# Reshaping a nanobody's interface with a pentapeptide repeat protein

The target was a pentapeptide repeat family protein from the cyanobacterium Microcystis, possibly a single domain of it. The binding site lay across a series of loops, where aromatic and aliphatic side chains sat among acidic and basic ones. The binder was a nanobody of 121 residues.

Target sequence: MREADLSEAILWGADLSQVDFYRACLRDADLSGANLIEANLEATYLTKAVLNGVNLNSANLQQAVLIDTDFRSTSDQRTDLGKTNFCGADLNYANLSGSLLYRANFADCRLCLVNFRASPERDGFITDLTGASFRGADLSYADLRGAILEDVDLTDADLTWTLF

Starting nanobody: QVQLVESGGGLVQAGGSLRLSCAASGYTSDILVMGWFRQAPGKEREGVAAMDLRRDDILYADSVKGRFTISRDKGKNTVYLQMDSLKPEDTATYYCAADTELRRRSKGKHWGQGTQVTVSS

Predicted structure:
């Protein structure tokens, strides 16, 4: 599925584990509940995609364009981004509230206005960034209030008005 | 490059009002956020109010909520700070700030030269 055009595709709950979406276009696609464990999403275009409750554990999202992408959990399924590699991705405006981000790699990411805040409507959905790296990331105006930040690496990150 | 020009500062009695404006020029289509920071002598610069220009989402410092209002002129990259019920603690140099998309080779963070606001007791 490399370089495929899947703009606006409806892929609810699809089993896409280890799929190769290198440079695919998924703008405005709805992948809610999809299994993307170990998928290759390097350099994908996911602007405004809906990824509610997806499993992206150990996926490669290096250099992906994730502007305005919705990663919020559903009531039935937590979004799992554990060990996901976002290095160099653009996540400006993305919503990751309430997701599981254990050891996620956000090195050199653009994260301006990103939402990592715990969702008030889903009490107990505390964004877990344990062990995540933001080395060199732009976190200007990002909202990390209430998130678990144990062992987080913020070396060289831009924290202009970042909310904690 | 983006250039920021502030205006509207001055001397006002406690309880009074001032309106600051900040006009952006240059490569303004790349601007994500415009806002206001302030710095009093001997203190660190602190955020006052900021607006996401794409979504109109607004952020205020707790110390100014209910007294200050950020707004913008539709179709222009001009933001305003209406400052009501001013207190001597609001005395500071007020700086306009803009954050831009780095992908377009802009410098990312831009600051105006500042405008003085002095609130007398």
């Amino acid at each position: 599925m490399r370089e495929a055009d899947l703009s606006e595709a409806i892929l609810w709950g699809a089993d896409l584990s280890q799929v190769d979406f290198y440079r695919a276009c998924l703008r405005d696609a709805d992948l809610s509940g999809a299994n993307l464990i170990e998928a290759n999403l390097e350099a994908t275009y996911l602007t405004k995609a809906v990824l509610n409750g997806v499993n992206l554990n150990s996926a490669n999202l290096q250099q992906a364009v994730l502007i305005d992408t919705d990663f919020r959990s559903t009531s039935d399924q937590r979004t799992d981004l554990g060990k996901t590699n976002f290095c160099g991705a653009d996540l400006n405006y993305a919503n990751l509230s309430g997701s599981l981000l254990y050891r996620a790699n956000f090195a050199d990411c653009r994260l301006c206005l990103v939402n990592f805040r715990a969702s008030p409507e889903r009490d107990g959905f505390i964004t877990d960034l344990t062990g995540a790296s933001f080395r060199g990331a732009d976190l200007s105006y990002a909202d990390l209030r209430g998130a678990i930040l144990e062992d987080v690496d913020l070396t060289d990150a831009d924290l202009t008005w970042t909310l904690f | 490059q983006v250039q920021l020009v502030e205006s509207g500062g001055g001397l006002v009695q406690a309880g009074g009002s001032l309106r600051l404006s900040c006009a952006a020029s240059g490569y303004t289509s790349d601007i994500l956020v415009m806002g206001w920071f302030r710095q009093a002598p001997g203190k660190e610069r602190e955020g006052v109010a900021a607006m996401d220009l794409r979504r109109d989402d607004i952020l205020y410092a707790d110390s100014v909520k209910g007294r200050f209002t950020i707004s913008r002129d539709k179709g222009k990259n001009t933001v305003y700070l209406q400052m009501d019920s001013l207190k001597p603690e609001d005395t500071a140099t007020y700086y306009c700030a803009a954050d831009t998309e780095l992908r377009r080779r802009s410098k990312g963070k831009h600051w105006g030269q500042g405008t003085q606001v002095t609130v007398s007791s």

All structures and outcomes here were computed, and no binding was measured in the laboratory. Each step altered the current lead, meaning the best design so far, and was compared with it. Changes are always to the nanobody, and numbering runs sequentially along each chain, with no antibody scheme.

## Around the target's Tyr141

Step 1 changed valine 33 to alanine, leucine 59 to isoleucine and aspartate 99 to glutamine. Val33 in CDR1 had rested on the target's Leu113 and Tyr141, Leu59 in CDR2 on its Trp161 and Leu163, and Asp99 in CDR3 had hydrogen-bonded to its Tyr141. The variant came out far behind in the prediction, with no reliable placement on the target. Disturbing so much around these aromatic rings may have loosened the fit, but no single change could be blamed.

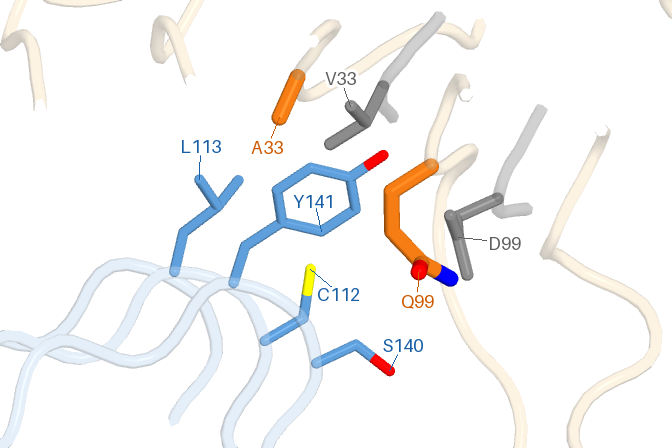
Aspartate 99 to glutamine and valine 33 to alanine near the target's Leu113 and Tyr141, with old side chains gray, new ones orange and target residues blue. These views use one predicted model apiece and draw its polar contacts as dashes; only those that persist from model to model count as bonds in the text.

Step 2 changed only lysine 109 to tryptophan. This CDR3 lysine had made a hydrogen bond to the target's Ser140 and a salt bridge to its Asp158. The swap was expected to hurt badly, and the binding mode became uncertain. In this version of the loop, a bulky neutral ring apparently could not make up for the charge pair.

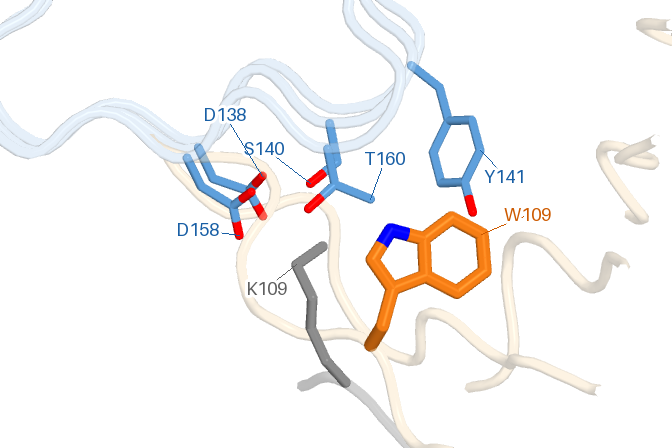
Lysine 109 to tryptophan, laid onto the earlier design's pose, near the target's Ser140, Tyr141 and Asp158.

## The Tyr93 patch and the start of CDR3

Step 3 combined leucine 32 to isoleucine, arginine 55 to lysine and threonine 100 to leucine. Leu32 had lain against the target's Tyr93 and Cys112, Arg55 had paired with its Asp68 and leaned on Tyr93, and Thr100 had grazed its Arg110. The prediction put the variant far behind and gave no dependable pose. Even conservative swaps alter shape: isoleucine branches nearer the backbone than leucine, and lysine lacks arginine's flat tip. Either might have mattered here.

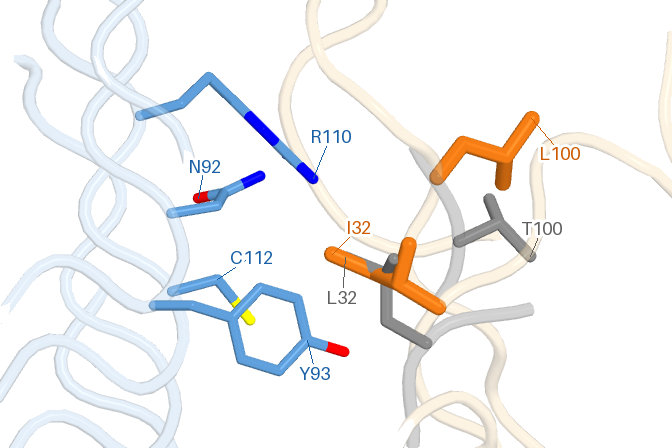
Leucine 32 to isoleucine and threonine 100 to leucine near the target's Tyr93, Arg110 and Cys112.

Step 4 changed aspartate 99 to histidine, replacing the side chain that had packed against and hydrogen-bonded to the target's Tyr141. It came out ahead in the prediction and became the current lead. His99 only brushed the target's Ser140 and Tyr141, and the nanobody's Lys109 lost its bond to Ser140, so the contacts did not explain the gain. Removing a negative charge near the target's Asp138 and Asp158 was one possible reason.

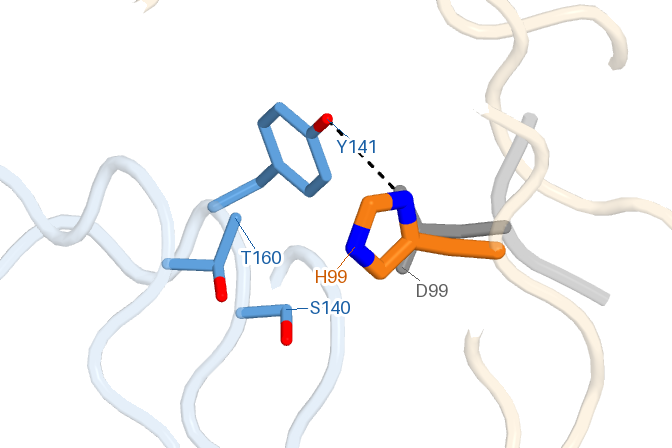
Aspartate 99 to histidine beside the target's Ser140, Tyr141 and Thr160.

## The hydrophobic contacts and the Arg110 edge

Step 5 changed leucine 59 to arginine, arginine 103 to glutamine and arginine 104 to threonine. Leu59 had sat on the target's Trp161, Arg103 had lightly touched its Arg110, and Arg104 had no lasting contact. Together the changes were expected to hurt greatly, and no convincing complex emerged. A charge in place of the hydrophobic Leu59 was a plausible cause, though it was not tested alone.

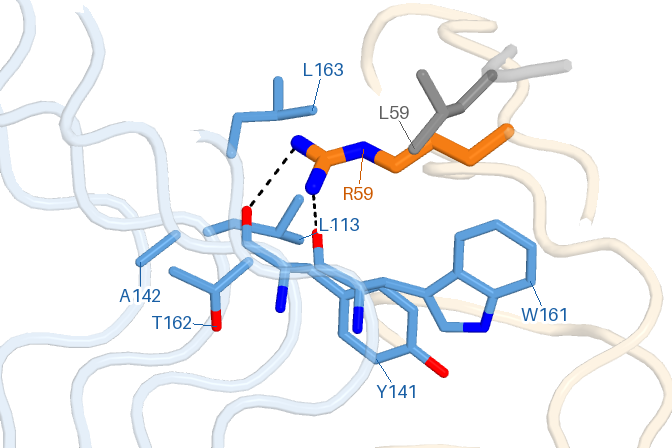
Leucine 59 to arginine near the target's Tyr141, Trp161 and Leu163.

Step 6 tried leucine 32 to methionine, valine 33 to lysine and leucine 102 to glutamate. Leu32 had covered the target's Tyr93 and Cys112, and Val33 its Leu113 and Tyr141. Leu102 had packed against the target's Arg110 and bonded to it through the backbone. This design fell far behind in the prediction, which could not place it with confidence. Lysine was probably ill suited to valine's small nonpolar seat, although the other changes may have contributed.

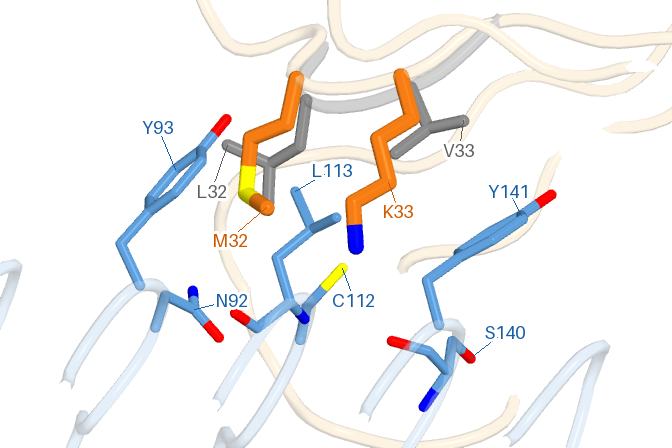
Valine 33 to lysine and leucine 32 to methionine, laid onto the earlier design's pose, near the target's Tyr93, Leu113 and Tyr141.

Step 7 changed leucine 102 to serine, glycine 108 to arginine and lysine 109 to tryptophan, all in CDR3. Leu102 had been against the target's Arg110, Gly108 had no persistent partner, and Lys109 had formed a salt bridge with the target's Asp158. The set was expected to help, and it joined His99 in the current lead.

Trp109 now lay on the target's Tyr141 and Thr160 and hydrogen-bonded to its Asp158, a fitting role for an aromatic ring with a hydrogen-bond donor. Arg108 reached the target's Arg110 and Asp138, while Ser102 kept only a faint contact with Arg110. The nanobody's Arg105 gained a bond to the backbone of the target's Asp156, and its Arg103 came close to the like-charged Arg110. Since the same tryptophan had fared badly in step 2, its value seemed to depend on the surrounding loop. Arg108 may have replaced the positive charge that left with the lysine.

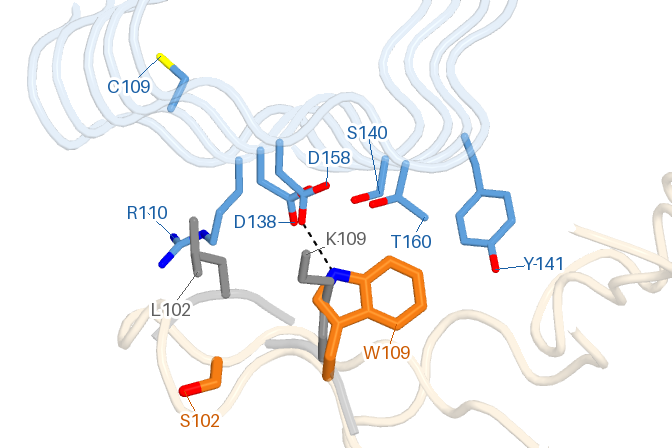
Lysine 109 to tryptophan and leucine 102 to serine near the target's Arg110, Tyr141, Asp158 and Thr160.

## CDR2 and the acidic patch facing CDR3

Step 8 changed aspartate 52 to serine, arginine 54 to lysine and arginine 108 to aspartate. Asp52 had hydrogen-bonded to the target's Tyr93 and packed on it and Leu113. Arg54 had also touched Tyr93, and Arg108 had met the target's Arg110 and Asp138. The result was far behind in the prediction. Lys54 stayed on Tyr93, but Ser52 kept only Leu113. Asp108 formed a salt bridge with Arg110 while sitting near the negative Asp138. That repulsion and the reduced contact with Tyr93 may have outweighed the new pair.

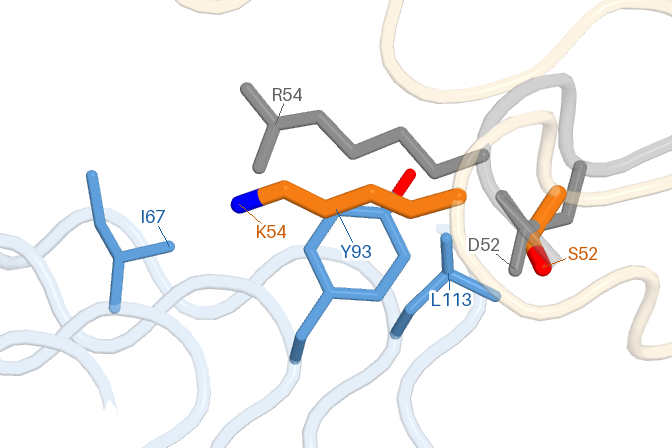
Arginine 54 to lysine and aspartate 52 to serine near the target's Ile67, Tyr93 and Leu113.

Step 9 brought arginine 54 to leucine, arginine 105 to isoleucine and tryptophan 109 to tyrosine. Arg54 had leaned on the target's Tyr93, Arg105 had bonded to its backbone at Gly136 and Asp156, and Trp109 had contacted its Tyr141, Asp158 and Thr160. These changes were expected to hurt. Leu54 still touched Tyr93, and Ile105 lay against Asp158 without the backbone bonds. Tyr109 hydrogen-bonded to Asp158 and Thr160 but left Tyr141. The lost bonds and ring contact may have cost more than new polar contacts returned.

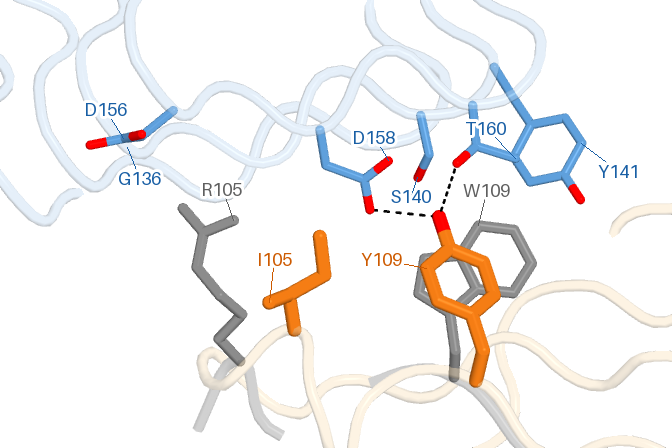
Tryptophan 109 to tyrosine and arginine 105 to isoleucine near the target's Tyr141, Asp156, Asp158 and Thr160.

Step 10 changed valine 33 to isoleucine, alanine 50 to tyrosine and arginine 103 to aspartate. Val33 had touched the target's Leu113 and Tyr141, Ala50 in CDR2 its Tyr141 and Trp161, and Arg103 its Arg110. The variant came out far behind, with no trustworthy predicted pose. Enlarging two small residues that both faced Tyr141 probably crowded the interface.

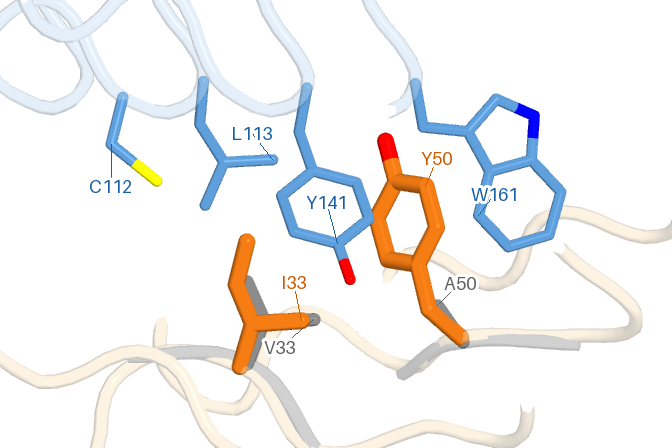
Valine 33 to isoleucine and alanine 50 to tyrosine, laid onto the earlier design's pose, near the target's Leu113, Tyr141 and Trp161.

## The target's Asp68, Tyr93 and Arg110

Step 11 changed leucine 32 to phenylalanine, arginine 55 to serine and serine 102 to proline. Leu32 had rested on the target's Tyr93 and Cys112, and Ser102 had skimmed its Arg110. Arg55 had paired with the target's Asp68, packed on its Tyr93 and bonded to that tyrosine's backbone. A large setback was predicted, and the nanobody's placement became unreliable. Serine is short and uncharged, so it probably could not do the arginine's work, though the other changes clouded the cause.

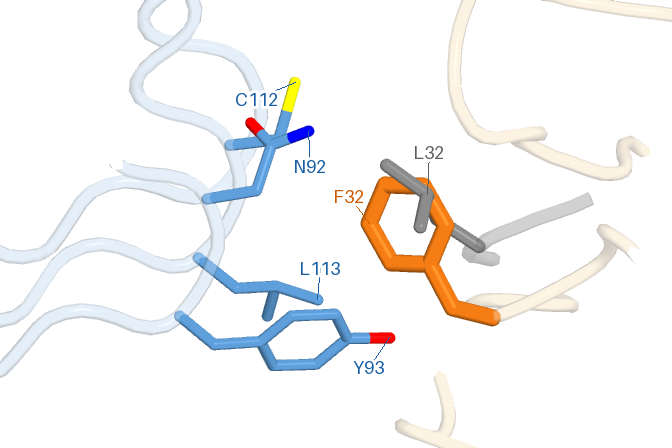
Leucine 32 to phenylalanine near the target's Asn92, Tyr93, Cys112 and Leu113.

Step 12 changed arginine 55 to methionine and nothing else, at the same contact with the target's Asp68 and Tyr93. It was expected to hurt severely. Met55 held no stable contact with the target, and the nanobody's Ala50 left the target's Trp161. A long side chain was evidently not enough, which suggested that arginine's charged, hydrogen-bonding tip anchored this end of the interface.

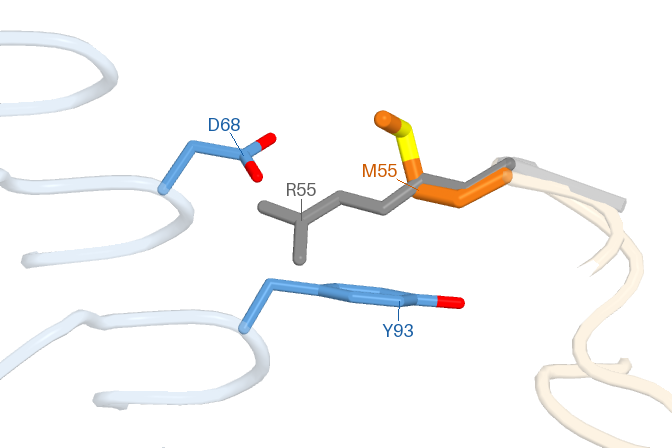
Arginine 55 to methionine beside the target's Asp68 and Tyr93.

Step 13 combined aspartate 30 to serine, isoleucine 58 to threonine and arginine 103 to proline. Neither Asp30 in CDR1 nor Ile58 in CDR2 had a steady partner, whereas Arg103 had pressed against the target's Arg110. The variant came out ahead in the prediction, and all three changes entered the current lead. Ser30 and Thr58 likewise made no lasting contact, and Pro103 only grazed Arg110. Proline may have eased charge repulsion and stiffened the loop, but it was not isolated, and earlier variants that removed this charge alongside other changes had fallen behind.

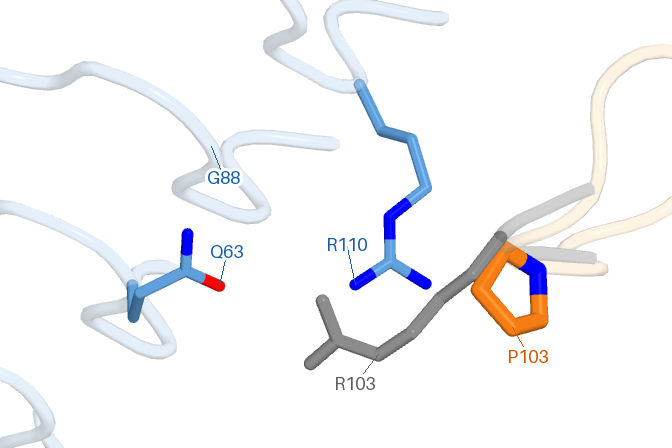
Arginine 103 to proline near the target's Gln63, Gly88 and Arg110.

## The surface from Tyr93 to Leu113

Step 14 changed aspartate 52 to tyrosine. The aspartate had fitted against the target's Tyr93 and Leu113, with a hydrogen bond to the former. In the prediction, the variant came out behind. Tyr52 touched Leu113 but lost Tyr93 altogether, as serine had, suggesting that aspartate's size and polarity together suited the spot.

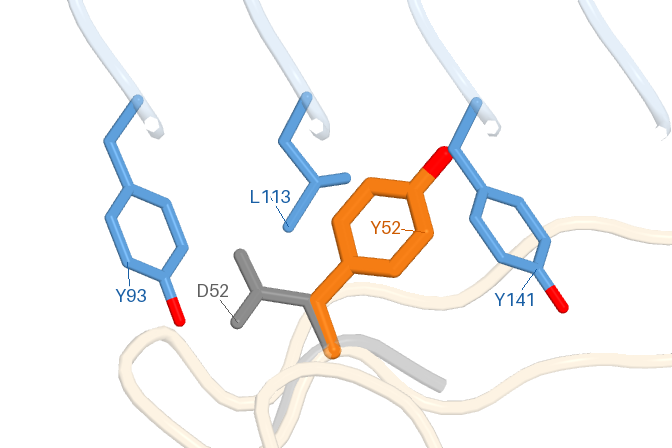
Aspartate 52 to tyrosine near the target's Tyr93, Leu113 and Tyr141.

Step 15 joined leucine 32 to valine and alanine 50 to isoleucine with aspartate 52 to tyrosine. Leu32 and Asp52 had both contacted the target's Tyr93, and Ala50 had sat against its Tyr141 and Trp161. The combination was expected to hurt greatly and yielded no credible pose. Because Tyr52 alone had cost less, the shorter residue at 32 or the bulkier one at 50 probably added to the damage.

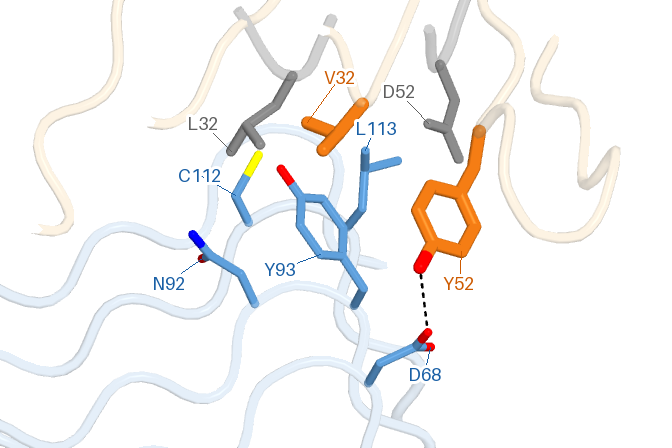
Aspartate 52 to tyrosine and leucine 32 to valine near the target's Tyr93, Cys112 and Leu113.

Step 16 changed arginine 54 to tyrosine. In the current lead, Arg54 had packed on the target's Tyr93 and formed a salt bridge with its Asp68, close to its positive Lys48. The prediction was essentially level, so the arginine stayed. Tyr54 kept the packing and hydrogen-bonded to Asp68, while the nanobody's Asp52 lost its bond to Tyr93. Relief from the nearby like charge may have balanced the losses.

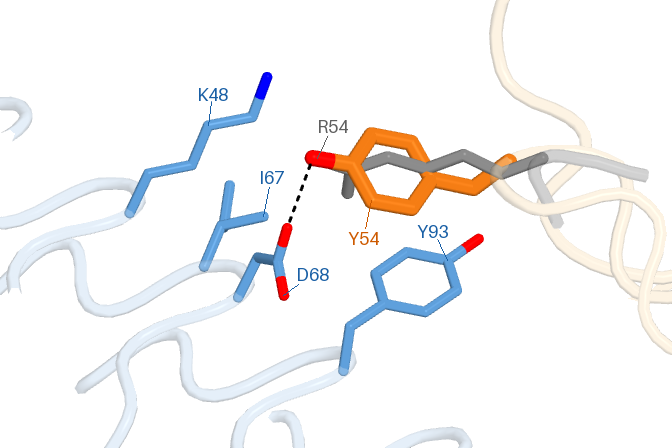
Arginine 54 to tyrosine near the target's Lys48, Asp68 and Tyr93.

Step 17 changed valine 33 to isoleucine on its own, where the valine had nestled against the target's Leu113 and Tyr141. It came out far behind in the prediction. Ile33 kept those contacts and added the target's Ser140, but the nanobody's Arg55 lost its salt bridge to the target's Asp68 and its bond to the backbone of Tyr93. One extra carbon seemed to shift the nanobody enough to break a neighboring anchor.

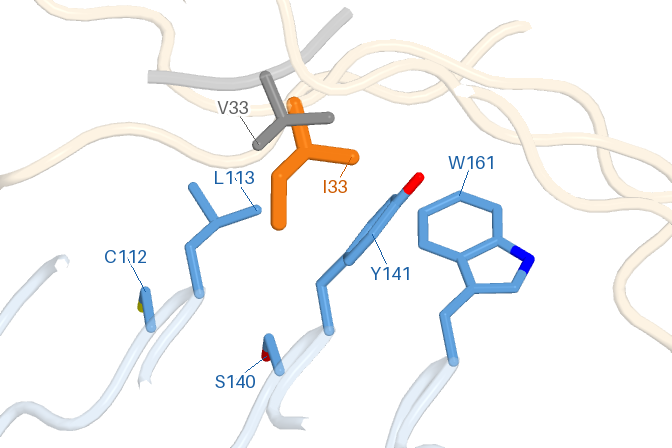
Valine 33 to isoleucine near the target's Leu113, Ser140 and Tyr141.

## The whole interface

The best design was the lead from step 13, carrying Ser30, Thr58, His99, Ser102, Pro103, Arg108 and Trp109. It came out far ahead of the starting nanobody in the prediction, with a confidently modelled interface.

Final nanobody: QVQLVESGGGLVQAGGSLRLSCAASGYTSSILVMGWFRQAPGKEREGVAAMDLRRDDTLYADSVKGRFTISRDKGKNTVYLQMDSLKPEDTATYYCAAHTESPRRSKRWHWGQGTQVTVSS

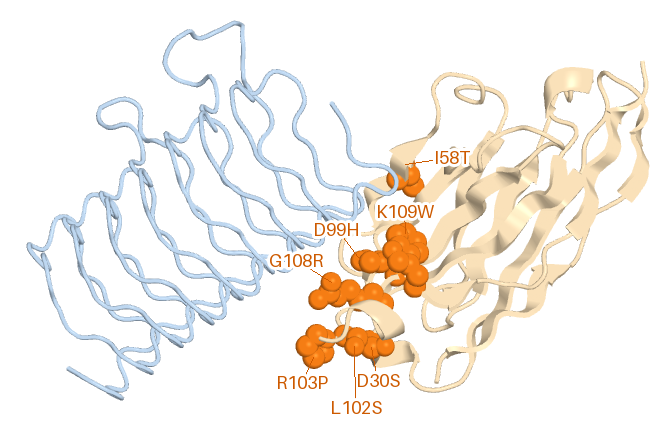
The final complex, with the target pale blue, the nanobody pale orange and side chains that differ from the start as orange spheres.

The predictions favored a closely fitted nonpolar center: the nanobody's Leu32 on the target's Tyr93 and Cys112, Val33 on Leu113 and Tyr141, Ala50 on Tyr141 and Trp161, and Leu59 and the framework's Phe37 on Trp161. Position 33 needed valine's compact shape, while the evidence at 32, 50 and 59 came only from combined changes, and Phe37 was never varied. Beside this center, they favored Arg55 pairing with the target's Asp68 and a small polar Asp52 against its Tyr93. Position 54 accepted either arginine or tyrosine.

In CDR3, the predictions favored His99, which in the final model packed on the target's Cys112, Ser140 and Tyr141 and hydrogen-bonded to its Asp138. They favored Trp109 spanning the target's Tyr141 and Asp158 only within the altered loop, with Arg108 by the target's Asp138 and Arg105 bonded to its backbone at Asp156. More tentatively, they argued against acidic residues facing that acidic patch and against arginine at 103, next to the target's Arg110. The clearest things to avoid were extra bulk at 33 and the loss of Arg55.